# Tuning a minibinder against an NAD-dependent epimerase/dehydratase

The starting design is a 70-residue minibinder that lays its first helix and fourth strand against an NAD-dependent epimerase/dehydratase family protein from the Terrabacteria group. Every structure and binding effect described here is a computational prediction, not a measurement.

Target sequence: MVRVPPITHSGLDRHGFARTLIALAKAKGFSGYPGDGGNRWPAGHTRDVARVFRLAVERAPAGSRLHAAGEPGIPVRDIARSIGDHLGIPTRSVAPDDVVDHFGFLAALIGLDNPVSTARTRKLLGWEPTHPGLLADFATGDYFDDGAADSMRI

Starting binder sequence: SINLNDMKSDLKYNLGIDIAKELKVKIKIIFDEDHPGDLDHIKKIIFTTKKGTIELFVDDDGEVVVKITQ

Predicted structure:
């Protein structure tokens, strides 16, 4: 069994976790993180995740449990900071009493600490991530390229 | 507005496309009964291989489930 990280990201992302956080930051006028934002979420580029799945079908013993995260745990504060910086808006802590109003359907999840271990995936499969991490994908991908939707000019 | 189901369906679609590329197979997308053709309502993705059929689900806990059917 291959476990997919909750944050999967690529140029195909339209409504994923990362795009949802960006949309919330735009709607609120600031990029929020719950509490101190030290809680962590695993992430993986969809192409790196897909390669774990292929290698697992080819090489993994029956009953293997593998995590396909290229990044085992990114502090939510760092994710929120990167979003705020790219949008040119403030990044702020969201107090516990405001988490539901701010995060909506994500409120139950966003505060969880979810780091994973990928040591078994790397050892059993000879796998390493080769595509950008989440914050690098924010910098080089199209997550913040609103001009592409409106214009072909650069 | 985006909800949790839309987010899970986007995950299945994006991962399904990249899995199909890795396996060099075609995919079949099964949509939720009330939402034919709606990429925000994907029930499962099926990959047909020489070894059999592989099915991709995302369960209630967000786990990827792999099933091989001969």
């Amino acid at each position: 069994m291959v476990r997919v990280p909750p944050i999967t990201h690529s140029g195909l992302d339209r409504h994923g976790f990362a795009r949802t956080l960006i949309a919330l930051a735009k709607a609120k006028g600031f990029s929020g993180y719950p509490g101190d934002g030290g809680n962590r979420w695993p992430a993986g580029h969809t192409r790196d995740v897909a390669r774990v799945f292929r290698l697992a079908v080819e090489r993994a013993p029956a009953g293997s449990r593998l995590h396909a995260a290229g990044e085992p745990g990114i502090p939510v504060r760092d994710i929120a900071r990167s979003i705020g910086d790219h949008l040119g808006i403030p990044t702020r802590s969201v107090a516990p009493d405001d988490v539901v109003d701010h995060f909506g359907f994500l409120a139950a999840l966003i505060g969880l600490d979810n780091p994973v271990s990928t040591a078994r995936t790397r050892k059993l499969l000879g796998w390493e991530p080769t595509h950008p991490g989440l914050l690098a994908d924010f910098a080089t991908g199209d997550y913040f390229d609103d001009g592409a939707a409106d214009s072909m000019r650069i | 507005s985006i909800n949790l189901n839309d987010m899970k369906s986007d995950l299945k679609y994006n991962l399904g496309i990249d899995i199909a590329k890795e396996l060099k197979v075609k995919i079949k997308i099964i949509f939720d009964e009330d939402h034919p053709g709606d990429l925000d309502h994907i029930k499962k993705i099926i990959f047909t291989t020489k070894k059999g059929t592989i099915e991709l689900f995302v369960d209630d806990d967000g786990e990827v489930v792999v099933k091989i059917t001969q």

At one end of the binder's helix, Ile2, Leu4 and Met7 cover a patch that includes the target's Phe17, Phe105, Leu106 and Leu109. Farther along, the binder's Leu11, Leu15 and Ile19 follow a nonpolar surface from target Val4 to Phe53, and its Glu22 pairs with target Arg54. The strand adds Val64 and Val66 beside that same surface.

Each mutant is compared with the parent, meaning the best design so far. All changes are in the binder.

## Asp10→Asn

Asp10, in the binder's helix, hydrogen-bonds to the backbone of target Arg14, His15 and Gly16 but lies near the negatively charged target Asp13. Asp10→Asn is predicted to have essentially no effect on binding.

Asn10 only rests against target His15. Relief from charge repulsion may offset the lost hydrogen bonds. The parent stays.

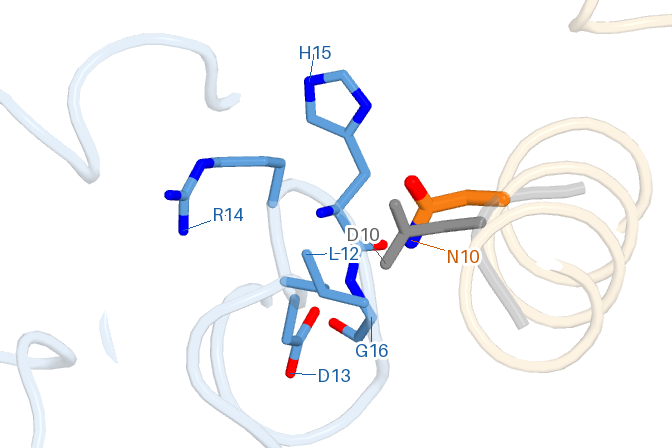
Asp10→Asn, with the old side chain in gray, the new one in orange, and target Leu12 through Gly16 in blue. Only one of the repeated predictions is pictured each time, with dashes for its possible hydrogen bonds; only those that persist from model to model count as bonds in the text.

## Glu22→Asp/Asp40→Lys

Helix residue Glu22 lies against target Ala50 and Arg51 and forms a salt bridge with Arg54, while the binder's loop residue Asp40 hydrogen-bonds to target His15. The predicted effect of Glu22→Asp/Asp40→Lys on binding is strongly unfavorable.

No reliable bound arrangement emerges. The shorter aspartate may fail to reach the arginine, or the charge reversal in the loop may be costly, but this mutant cannot separate the two. Neither change is kept.

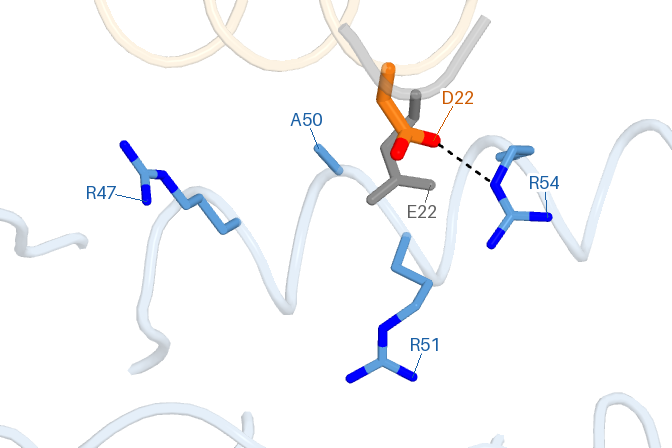
Glu22→Asp beside target Arg47, Ala50, Arg51 and Arg54.

## Ile2→Val

Ile2, at the start of the binder's helix, touches target His15 and Phe105. Here's what Ile2→Val does to this binder: it leaves predicted affinity about the same.

The smaller valine keeps target Phe105 and gives up His15, while binder Val65 and Ile68 pick up target Arg3 and Ala56, respectively. The missing methyl group seems dispensable, and the parent is unchanged.

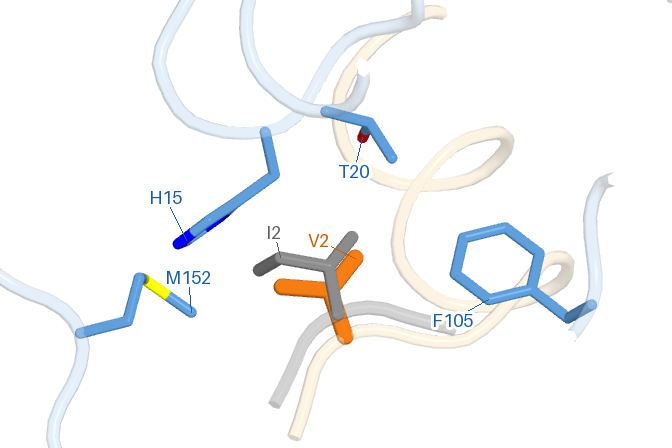
Ile2→Val with target His15, Thr20, Phe105 and Met152.

## Leu23→Val

Leu23, at the far end of the binder's helix, leans on target Arg54. The computed consequence of Leu23→Val is greatly weakened binding.

The mutant cannot be placed on the target with confidence. Valine is shorter and branches next to the backbone, which suits helices poorly, so it may cost both reach and helix stability. Leu23 stays.

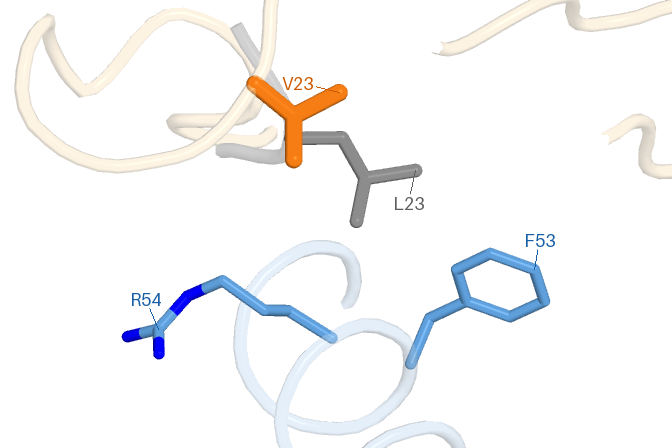
Leu23→Val, laid onto the parent's pose, near target Phe53 and Arg54.

## Asp10→Gln

Asp10→Gln puts a longer, neutral side chain where aspartate bonds to the backbone of target Arg14 through Gly16. Against the parent, it likely ties on predicted binding.

Gln10 touches and hydrogen-bonds to target His15 alone. As with asparagine, removing a repulsive charge may balance a smaller hydrogen-bond network. The parent keeps Asp10.

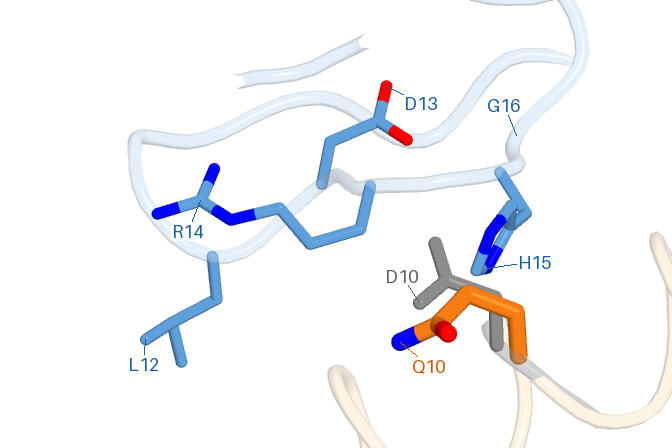
Asp10→Gln beside the target loop from Leu12 to Gly16.

## Asp6→Ile

Asp6 sits early in the binder's helix and has no consistent contact with the target. Asp6→Ile is predicted to improve binding greatly.

Ile6 settles against target His15. Elsewhere, binder Ile68 gains target Ala56, and binder Asp18 loses its hydrogen bond to the backbone of target Arg47. The new packing may help, but so may simply removing a charge beside the nonpolar face of the helix; the contacts alone do not explain so large a gain. This mutant becomes the parent.

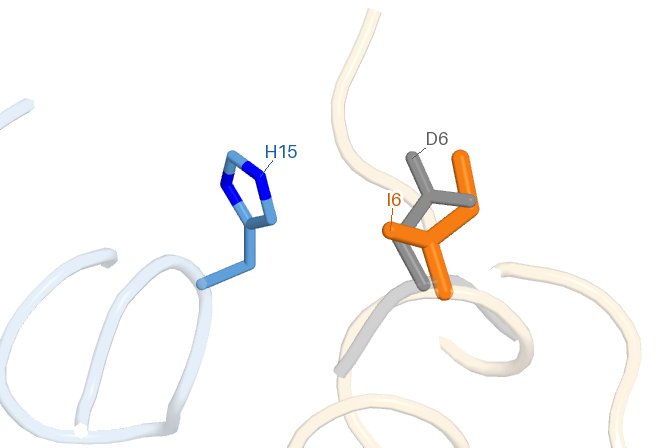
Asp6→Ile next to target His15.

## Leu4→Trp/Asn14→His

In the binder's helix, Leu4 touches target Phe105 and Leu109, while Asn14 rests on target Leu12 and hydrogen-bonds to its backbone. For Leu4→Trp/Asn14→His, the computed effect on binding is unfavorable.

His14 preserves the asparagine's contacts. Trp4 preserves the leucine's and adds target Leu106 and a hydrogen bond to the backbone of target Phe105. These contacts do not explain the loss, and neither change can be blamed alone. Both are dropped.

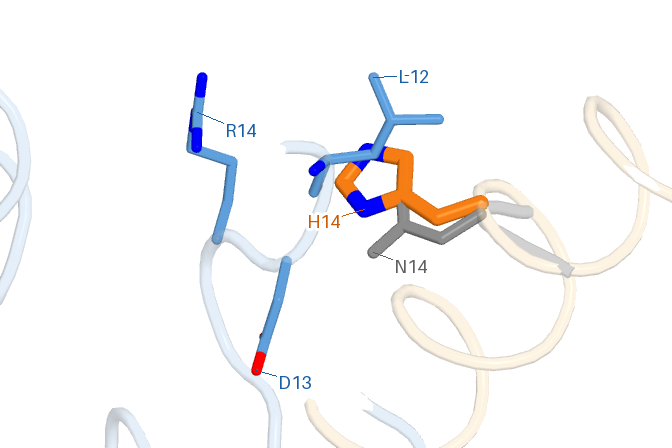
Asn14→His with target Leu12, Asp13 and Arg14.

## Met7→Phe

Met7 reaches from the binder's helix in among target Gly16, Phe17, Phe105 and Leu106. Here's what Met7→Phe does: it sharply lowers predicted affinity.

No dependable complex is obtained. A flexible, unbranched methionine can probably follow the shape of this recess where a rigid ring cannot. Met7 is retained.

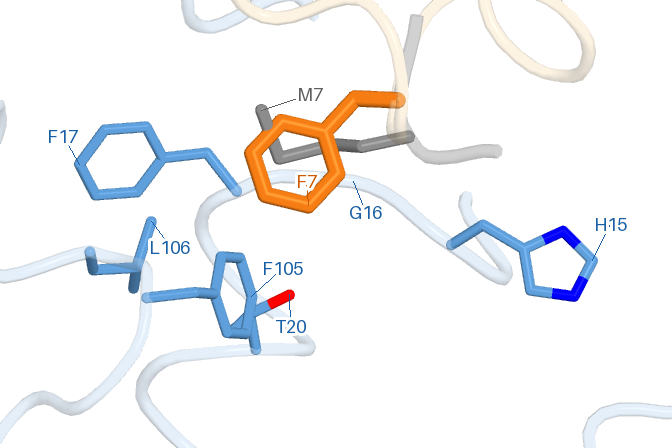
Met7→Phe among target His15, Gly16, Phe17, Thr20, Phe105 and Leu106.

## Asn3→Met

Asn3, in the binder's first helical turn, only grazes target Phe105. The predicted consequence of Asn3→Met is weakened binding.

Met3 now lies against that ring, but binder Ile2 and Met7 both lose it, and Ile2 also loses target His15. The new side chain seems to displace better packing by its neighbors, so the parent stands.

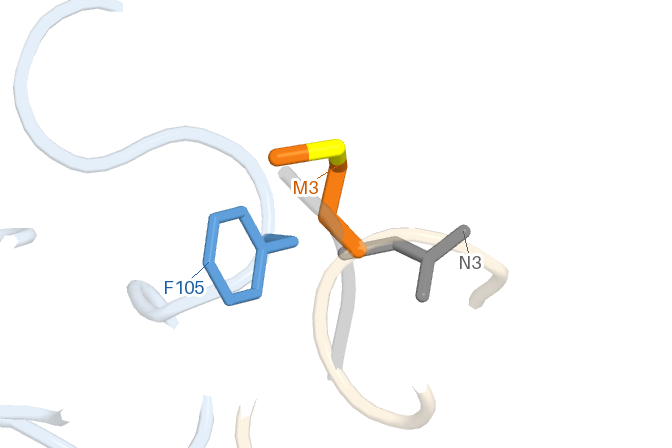
Asn3→Met beside target Phe105.

## Ile54→Leu

Ile54, on the binder's third strand, touches target Val57. Against the parent, Ile54→Leu likely wins on computed binding.

Leu54 keeps target Val57 and also reaches Phe53. Moving the branch point outward probably fits this nonpolar helix face better. Binder Ile6 loses target His15, which suggests that contact is not essential. Leu54 is carried forward.

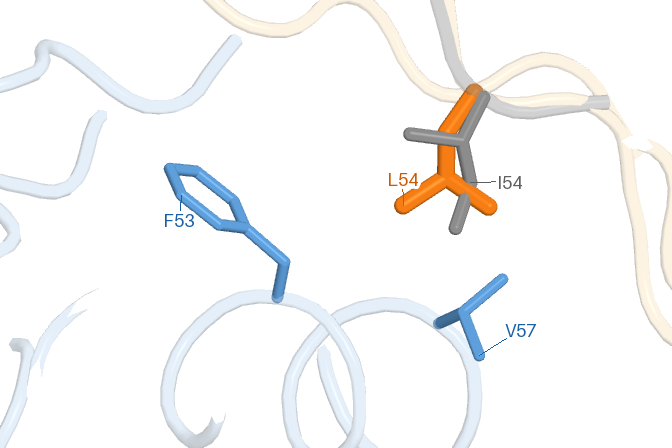
Ile54→Leu with target Phe53 and Val57.

## Leu4→Phe

Leu4→Phe places an aromatic ring where the helix leucine meets target Phe105 and Leu109. It is expected to have little or no effect on binding.

Phe4 keeps both partners and adds target Leu106, and binder Ile6 regains target His15. The patch apparently accepts a larger side chain without rewarding it. The parent keeps Leu4.

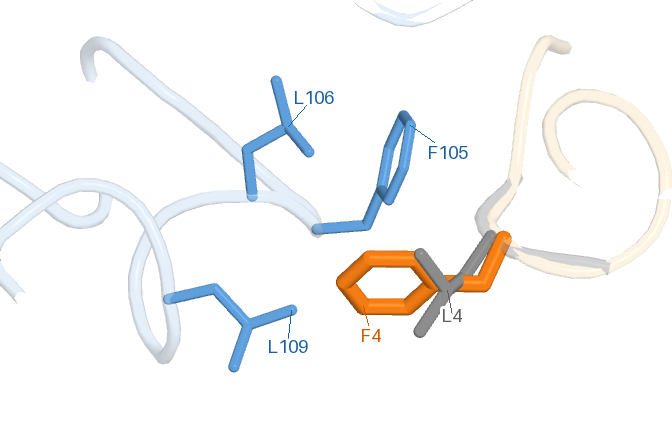
Leu4→Phe with target Phe105, Leu106 and Leu109.

## Asp18→Glu

Asp18, in the binder's helix, hydrogen-bonds to target Thr46 and touches both it and Arg47. The modelled effect of Asp18→Glu on binding is favorable.

Glu18 trades the hydrogen bond for a salt bridge with target Arg47, still touches Thr46, and extends to Leu12. Binder Leu11 gains target Val4, while binder Ile17 loses target Leu12. The extra methylene probably brings the carboxylate within reach of the arginine's charge. This mutant is the new parent.

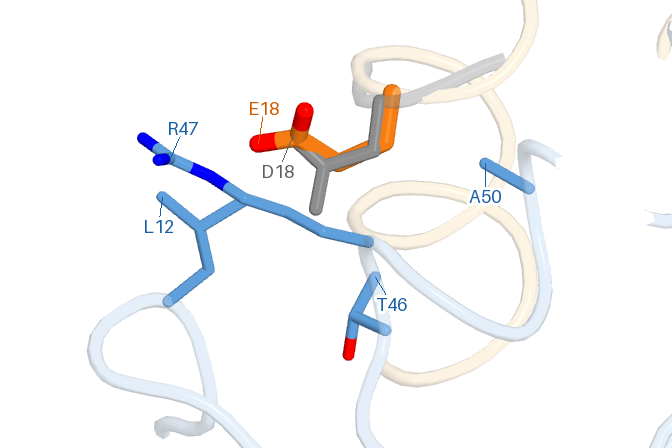
Asp18→Glu among target Leu12, Thr46, Arg47 and Ala50.

## Asp10→Asn/Ile19→Tyr

Binder Asp10 bonds to the target backbone around His15, and binder Ile19, farther along the helix, sits on target Ala50 and Phe53. Here's what Asp10→Asn/Ile19→Tyr does to predicted affinity: it lowers it steeply.

Asn10 holds only target His15, through packing and a backbone hydrogen bond. Tyr19 adds target Arg54, but binder Leu15 loses target Ala50 and binder Glu22 loses target Arg51. Because Asp10→Asn alone is neutral in the starting design, the bulky tyrosine is the likelier cause, perhaps by wedging the helices apart. Neither change is kept.

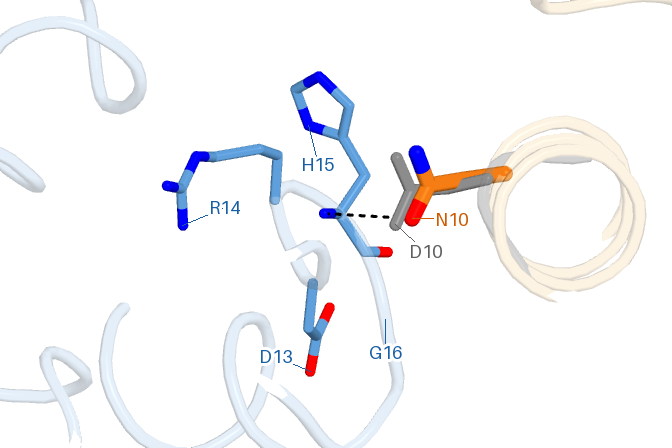
Asp10→Asn with target Asp13, Arg14, His15 and Gly16.

## Ile19→Met/Gly52→Ala

Binder Ile19 contacts target Ala50 and Phe53, whereas Gly52, in a binder loop, has no lasting target partner. The expected consequence of Ile19→Met/Gly52→Ala is strengthened binding.

Met19 keeps the same partners, and the new methyl group of Ala52 meets target Val57. Binder Ile68 lets go of target Ala56 and Val57. The gain could come from methionine's adaptable fit, the alanine contact, or both. The two changes pass into the parent together.

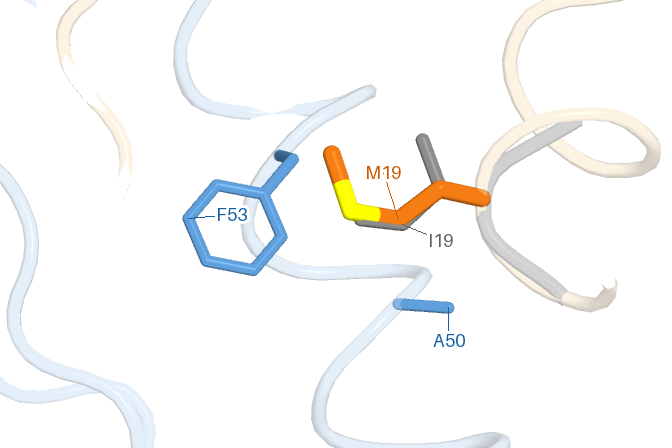
Ile19→Met against target Ala50 and Phe53.

## Lys67→Arg

Lys67, on the binder's fourth strand, lies along target Met1. Against the parent, Lys67→Arg is a likely tie in predicted binding.

Arg67 makes the same contact, which probably depends more on a long side chain than on the kind of charged tip. Lys67 remains.

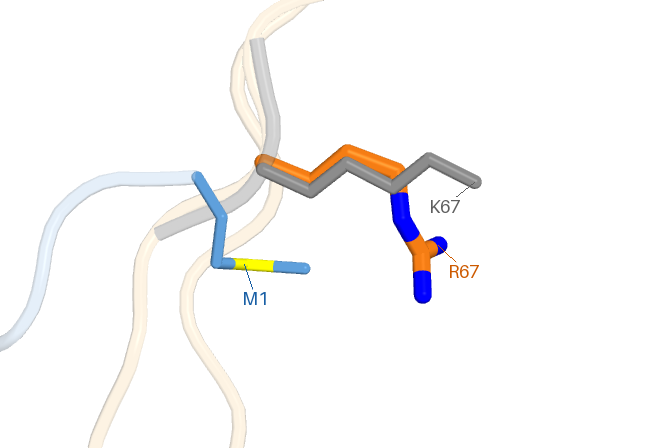
Lys67→Arg beside target Met1.

## Asp40→Val

In the current parent, loop residue Asp40 forms a salt bridge with target Arg153. Asp40→Val is predicted to leave binding about where it is.

Val40 loses the bridge and merely brushes target His15. The ion pair may be worth little, as is common when water competes for both charges. The parent is kept.

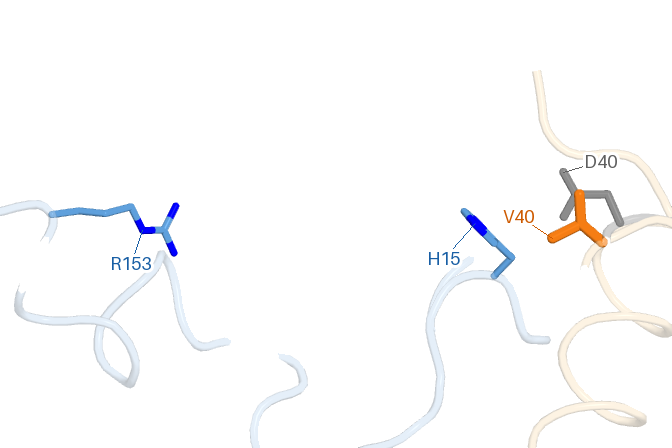
Asp40→Val with target His15 and Arg153.

## The resulting design

The best design overall carries Asp6→Ile/Asp18→Glu/Ile19→Met/Gly52→Ala/Ile54→Leu. It is predicted to bind far better than the start, with a confidently modelled interface.

Final binder sequence: SINLNIMKSDLKYNLGIEMAKELKVKIKIIFDEDHPGDLDHIKKIIFTTKKATLELFVDDDGEVVVKITQ

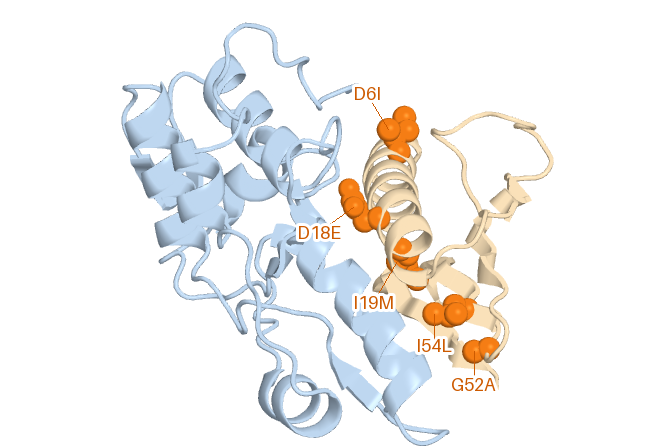
The final complex, with the target in pale blue, the binder in pale orange, and side chains that differ from the start as orange spheres.

## What this target wants from a binder

The predictions favor a helix with a nonpolar face of moderately sized side chains. Binder Leu4 and Met7 cover the patch around target Phe105, while binder Leu11, Leu15 and Met19 span target Val4, Ala50 and Phe53. Alongside, binder Val64 and Val66 form backbone hydrogen bonds with target Val4 and Val2, and leucine at binder position 54 bridges target Phe53 and Val57. Met19 and Ala52 are supported only as a pair. Isoleucine is strongly favored over aspartate at position 6, although it has no steady target contact in the final complex.

For the target's Arg47 and Arg54, the favored design offers glutamates at binder positions 18 and 22. The value of that length is shown directly only at 18, though the tolerance of position 40 for valine hints at it for 22. Binder position 10 accepts aspartate, asparagine or glutamine, and positions 2 and 67 tolerate the conservative changes tried.

The predictions argue against phenylalanine at binder position 7, valine at 23, methionine at 3 and probably tyrosine at 19, as well as the pairs Leu4→Trp/Asn14→His and Glu22→Asp/Asp40→Lys. On this surface, extra bulk and extra contacts do not by themselves raise predicted affinity, so check what a new side chain costs its neighbors as well as what it touches.